# A minibinder against a cytochrome c5 family protein

A phenylalanine on a loop was the most distinctive residue of the site on the target, a cytochrome c5 family protein from Pseudomonadota. Beside it lay a helical surface that mixed nonpolar and charged side chains. All structures and changes in binding described here were computed, and none was checked by experiment.

Target sequence: MMRRLLLVPAVLLLAACQSEPPPAKPLTPEQSAALKPAGVRLAGLYEQACKSCHTVPDTGAPLTGDRTQWDARWAKGEAALLESTIRGLNGMPAGGQCFACSPDDYTALIRFMAGRD

Starting sequence of the 72-residue binder: NVERILRIFDRFKRWAAKSPRGRALNKEIDRAMEEMRAAAGELSEEELEKLGQELFQEIMEEALENKIPPNQ

In the starting model, binder residues I5, I8 and F9 of helix 1 and E49, Q53 and F56 of helix 3 gathered around that phenylalanine, target F99. Binder F12, W15 and M60 met around target P103, while binder L64 rested against target E83, I86 and R87. Each mutant was built from the baseline, meaning the best design up to that point, and compared with it.

## The surface around target P103 and I86

The substitution M60→G, in helix 3 of the binder, was flagged for a possible loss of affinity. The methionine had spanned target I86, S102, P103 and Y106, and without it the binder could not be placed reliably. Glycine offers no side chain to cover this surface and also tends to destabilize helices, so either effect could have contributed. The starting design remained the baseline.

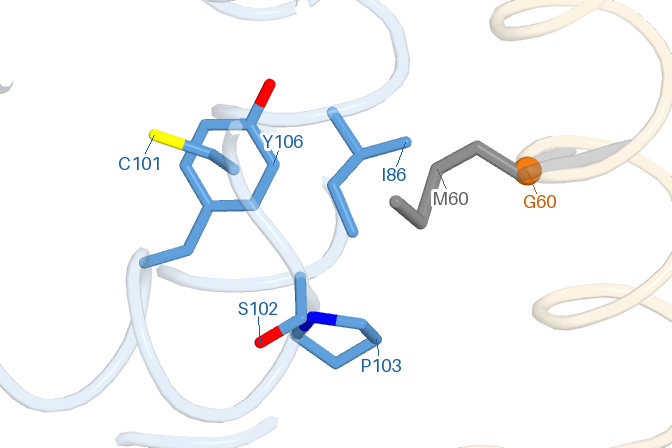
M60→G is laid onto the earlier design's pose, with the old side chain in gray, the new residue in orange and target I86, S102, P103 and Y106 in blue. In every panel, a dashed line is a polar contact in that particular model; the discussion ignores those that don't recur across predictions.

The binder was altered by F12→W in helix 1, and its predicted grip on the target loosened. The phenylalanine had lain against target S102 and P103, whereas the mutant had no dependable binding geometry. The larger indole may have been too bulky for this spot, and it was not kept.

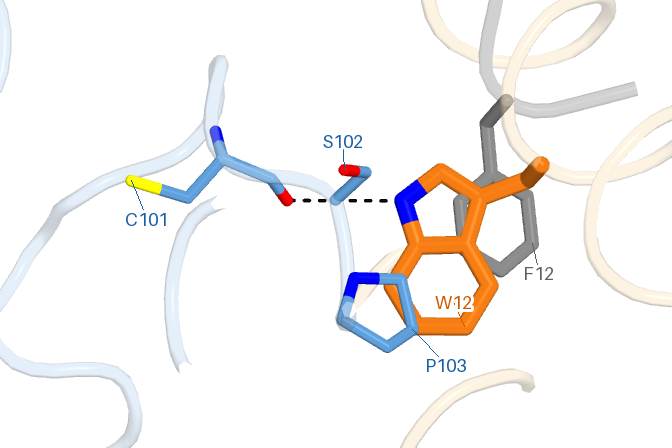
F12→W is shown beside target C101, S102 and P103.

The complex bearing G52→D/L64→F was predicted to be looser than that of the baseline. Binder G52 had only grazed target F99, while L64 had leaned on target E83, I86 and R87. The mutant's placement was uncertain. A carboxylate near the target's aromatic ring or a rigid ring in place of leucine might each have been unfavorable, but the pair, which was discarded, did not separate these possibilities.

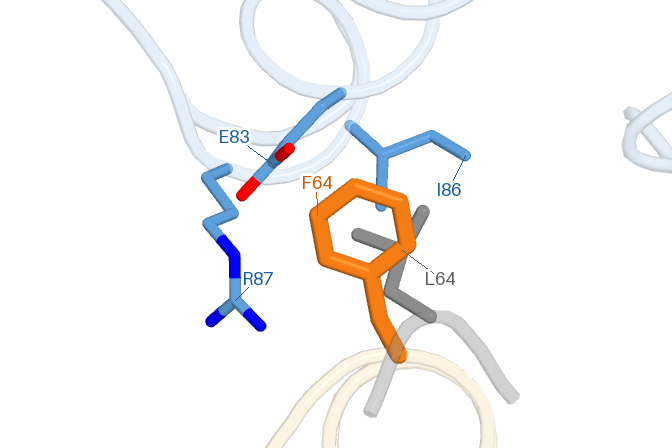
L64→F is overlaid on the earlier design's pose near target E83, I86 and R87.

With M60→L, computed binding came out stronger than for the baseline. Leucine kept the contacts with target P103 and Y106 but gave up those with I86 and S102, so broader contact did not explain the gain. Its compact, less flexible side chain may have fitted the proline and tyrosine rings at a lower cost in conformational freedom. L60 was carried forward.

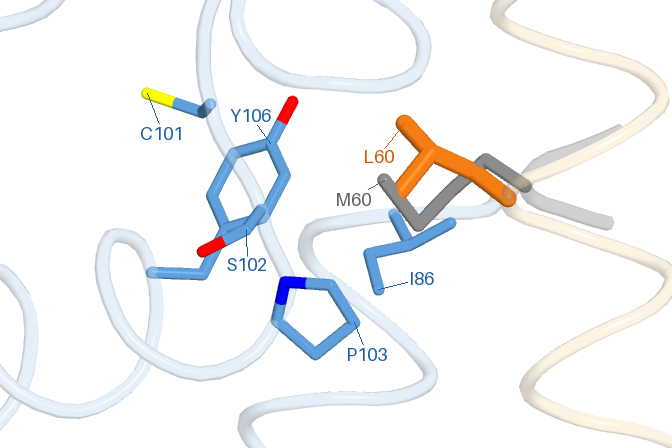
M60→L is shown among target I86, S102, P103 and Y106.

## The target's F99 loop and R87 flank

The pair F56→W/L60→F was flagged for a large predicted loss of affinity. Binder F56 had contacted target F99 and C101, and L60, a helical turn away, had contacted P103 and Y106. With both enlarged, no trustworthy arrangement of the complex emerged. Crowding along this face of helix 3 was a plausible cause, although neither substitution could be blamed alone, and both were dropped.

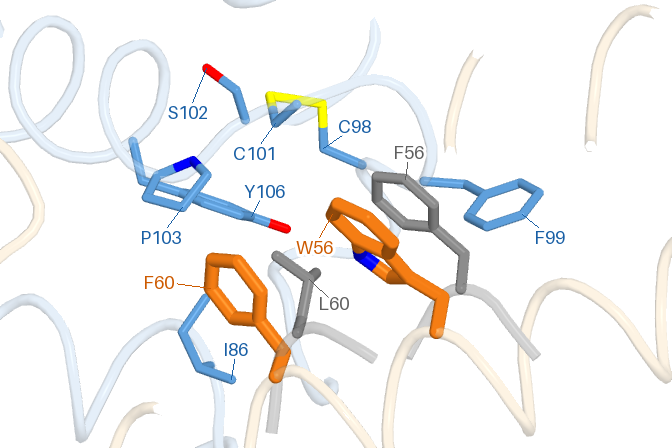
F56→W/L60→F is shown with target I86, F99, C101, P103 and Y106.

Altering the binder by E61→D weakened its modelled hold. The glutamate, in helix 3, had formed a salt bridge with target R87, whereas aspartate only brushed I86 and R87. Aspartate carries the same charge on a chain shorter by a methylene, which suggested that the charge had fallen out of reach. E61 was retained.

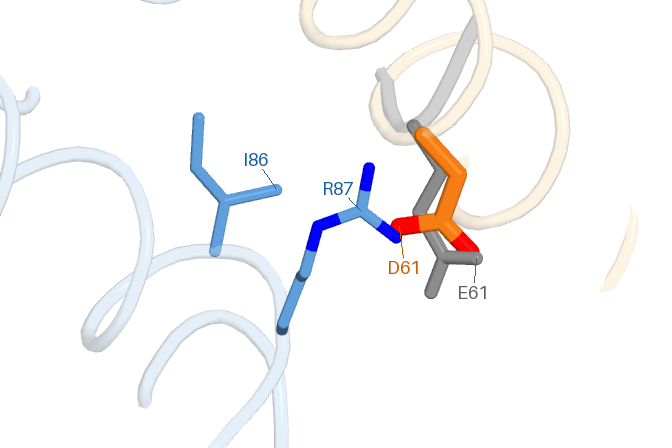
E61→D is shown next to target I86 and R87.

The complex formed with F56→N/P70→T was expected to be tighter than with the baseline. Binder N56 stayed against target F99, lost the contact with C101 and made a hydrogen bond to the F99 backbone. Loops often leave backbone groups free to pair with such an amide. In the binder's C-terminal loop, P70 had touched target T107 in the baseline, and T70 lay against P103 instead.

Elsewhere, binder K18 gained a salt bridge with target D104, and binder F12 lost its contact with target S102. The gain could not be assigned to either substitution, and both entered the baseline alongside L60.

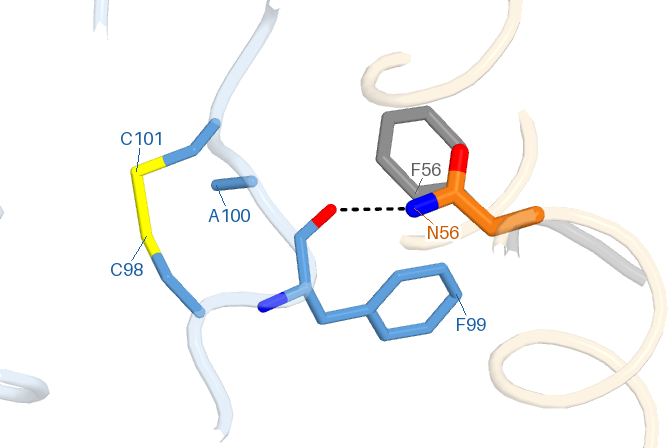
F56→N is shown against target C98, F99, A100 and C101.

With F12→M, predicted binding was stronger than for the baseline. The phenylalanine had by now been making only glancing contact with target P103, while methionine settled against both S102 and P103. A slender, flexible chain probably followed this surface better than a ring, a reading consistent with the earlier result for tryptophan. Although a salt bridge between binder E65 and target R87 was lost, M12 was carried forward.

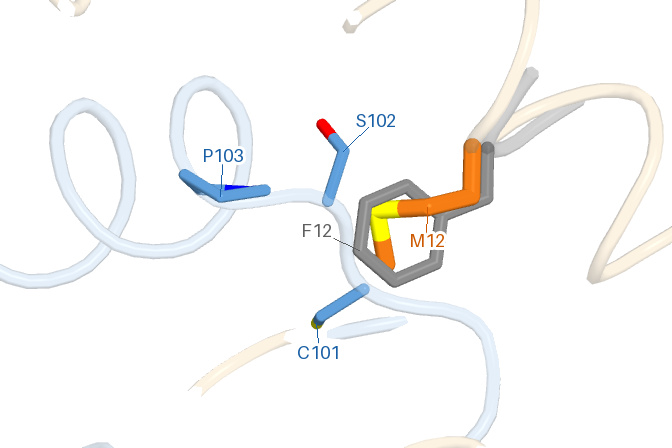
F12→M is shown beside target C101, S102 and P103.

The substitution E65→N, in helix 3, registered as making little difference to predicted affinity. Glutamate had scarcely reached target R87, and asparagine formed a hydrogen bond with it, but binder L60 lost the contact it had by then made with target I86. The polar gain and nonpolar loss may have offset each other. The baseline kept E65.

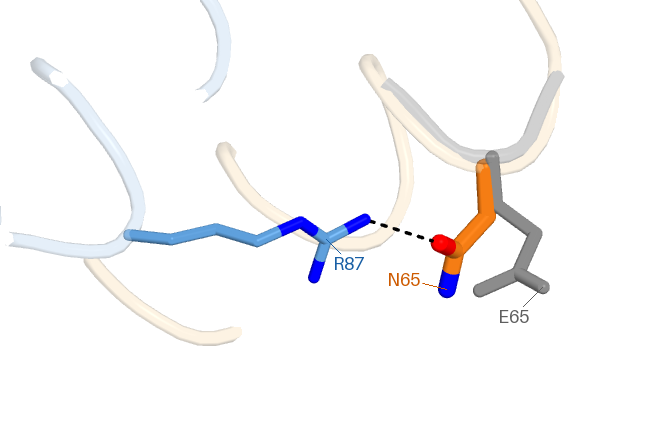
E65→N is shown with target R87.

## Binder helix 1 and its neighbors

The binder was altered by I5→D/L60→F, which loosened its predicted grip greatly. I5 had rested on target F99, and L60 on I86, P103 and Y106, but the mutant could not be docked with any certainty. Aspartate put a charge where a hydrocarbon had met an aromatic ring, and phenylalanine may have overfilled the leucine's space. Both mutants containing F60 had fared very poorly, yet neither tested it alone. The pair was rejected.

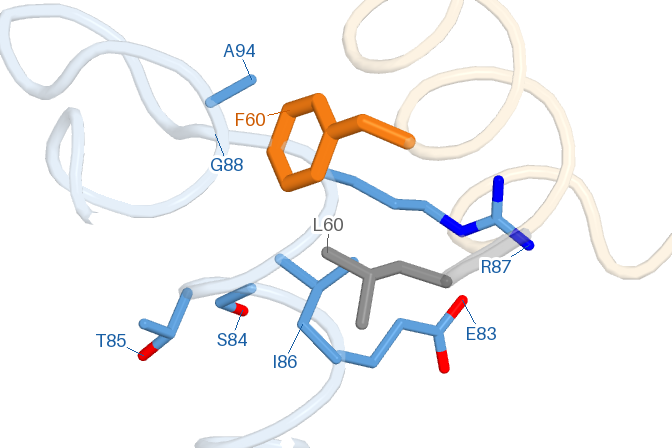
L60→F is laid onto the earlier design's pose, with target E83, I86, R87 and A94 among the residues drawn.

The complex bearing I5→R/K18→E, both in helix 1, was predicted to be far looser than that of the baseline. Binder R5 replaced the isoleucine's nonpolar contact with target F99 by a hydrogen bond to its backbone. Binder E18 turned the salt bridge with target D104 into a close approach of negative charges. In addition, binder I8 and E49 lost contact with target F99, and binder M12 with target P103. Repulsion and a disrupted enclosure of F99 probably outweighed the new bond, in unknown proportions, and neither substitution was kept.

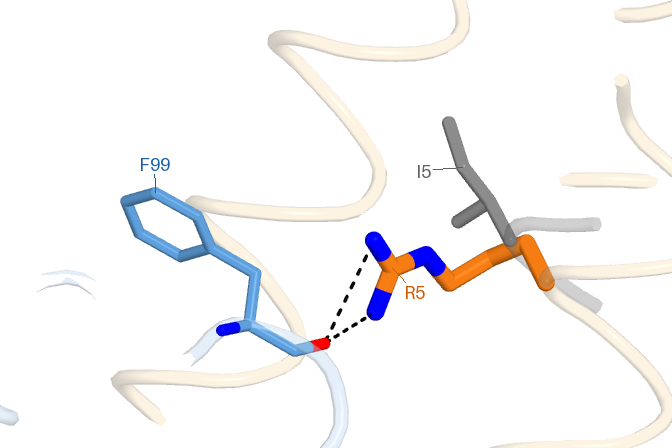
I5→R is shown beside target F99.

With R21→E/E65→N, computed binding came out about equal to the baseline, which stayed in place. Position 21, in binder helix 2, had no persistent contact with the target as either arginine or glutamate. Binder N65 again hydrogen-bonded to target R87, and binder L60 again parted from target I86. The resemblance to E65→N alone suggested that reversing this charge outside the interface mattered little.

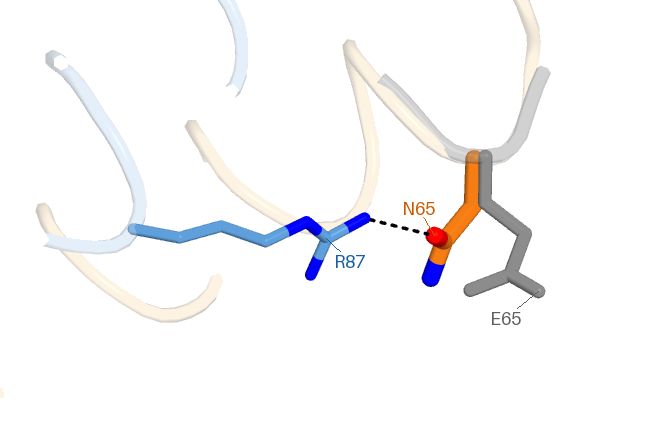
E65→N is drawn next to target R87.

## Binder helix 3 and the C-terminal loop

The single substitution L64→F was flagged for a possible loss of affinity. Leucine had reached across target L82, E83, I86 and R87, whereas phenylalanine touched only L82 and E83. The flat ring apparently suited this helical surface less well than a branched chain, even though binder E65 regained its salt bridge with target R87. L64 was retained.

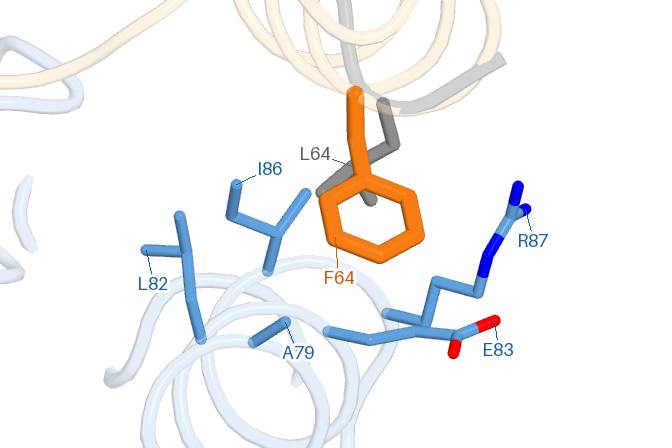
L64→F is shown along target A79, L82, E83, I86 and R87.

The reversion L60→M slackened the binder's predicted hold. Methionine touched target I86, P103 and Y106 just as leucine had, so its own contacts did not explain the loss. However, the hydrogen bond from binder N56 to the backbone of target F99 disappeared. That may have contributed, but leucine had also been favored before N56 was present, which pointed to a difference in shape or flexibility as well. The baseline kept L60.

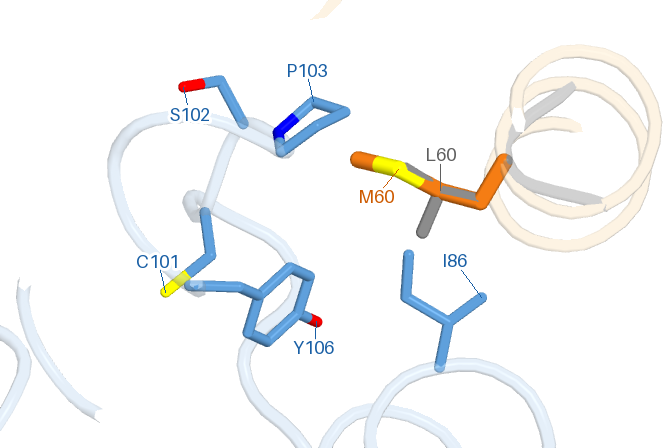
L60→M is shown among target I86, S102, P103 and Y106.

The complex formed with I8→K/T70→A was expected to be looser than with the baseline. Binder K8 still lay against target F99 and A100, and A70 against P103. The losses appeared elsewhere: binder W15 and the backbone of binder N71 no longer hydrogen-bonded to target D104, and binder L60 left target Y106. Either substitution might have shifted the seating of the binder, and both were set aside.

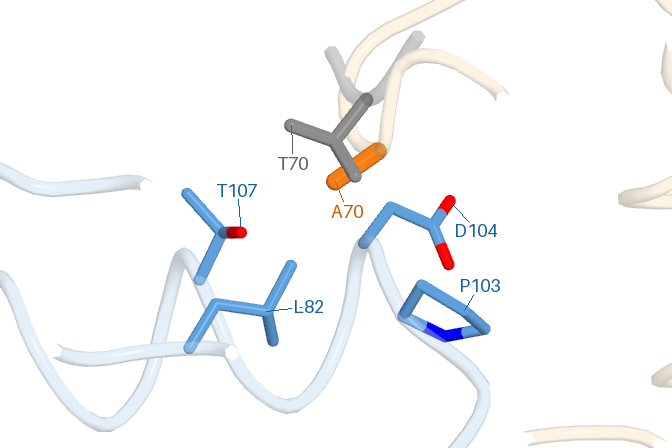
T70→A is shown near target L82, P103, D104 and T107.

With L64→W, modelled binding came out weaker than for the baseline. Tryptophan kept the contacts with target L82 and E83 and extended to A79, but abandoned I86 and R87, while binder L60 also lost I86. Both aromatic replacements had thus moved away from the same part of the target helix, suggesting that covering I86 and R87 was worth more than added bulk. Leucine again stayed.

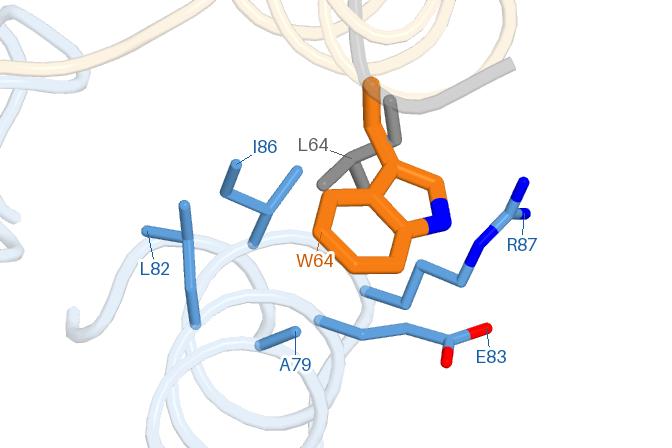
L64→W is shown along target A79, L82, E83, I86 and R87.

The double reversion M12→F/N56→F was flagged for a predicted loss of affinity. Binder F12 touched target S102 and P103 as methionine had, and F56 spread over F99, A100 and C101 but could not form the backbone hydrogen bond. Binder F9 gained contact with target F99, and binder E65 paired with target R87, while the salt bridge from binder K18 to target D104 was lost. Wider nonpolar contact apparently did not make up for the lost polar interactions, though the share of each reversion was unresolved. Neither was adopted.

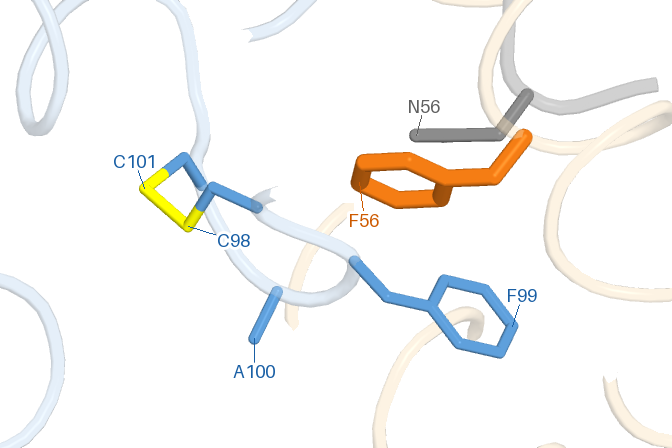
N56→F is shown against target C98, F99, A100 and C101.

## The interface as a whole

The best design overall carried F12→M/F56→N/M60→L/P70→T. It was predicted to bind far better than the starting design, and its interface was modelled with confidence.

Final sequence: NVERILRIFDRMKRWAAKSPRGRALNKEIDRAMEEMRAAAGELSEEELEKLGQELNQEILEEALENKIPTNQ

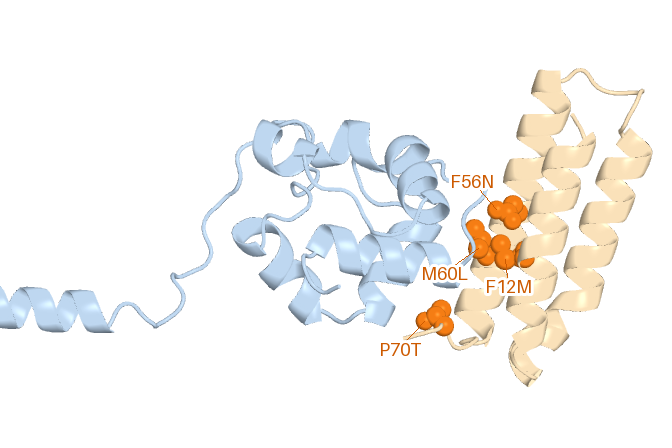
The whole final complex is shown with the target in pale blue, the binder in pale orange and the side chains that differ from the start as orange spheres.

At the target's F99 loop, the predictions favored nonpolar isoleucines at binder positions 5 and 8, with E49 and Q53 alongside, and an asparagine at 56 able to bond to the backbone. Around target P103 and I86, they favored medium-sized nonpolar side chains: methionine at binder position 12 and leucine at 60 and 64. The favored design also met target D104 with binder W15, K18 and the N71 backbone, target R87 with the long acidic chain of binder E61, and the backbone of target I86 with binder Q57. Support was firmest for binder M12, L60, E61 and L64, which were tested singly, whereas I5, I8, K18, N56 and T70, the loop residue against target P103, were judged only in pairs.

The predictions disfavored aromatic rings at binder positions 12 and 64, glycine or methionine at 60, and a shortened acid at 61. Paired substitutions also cautioned against enlarging 56 and 60, placing charges at 5, 8 or 52 beside target F99, and facing target D104 with an acid, while the changes tried at binder positions 21 and 65 brought no predicted benefit.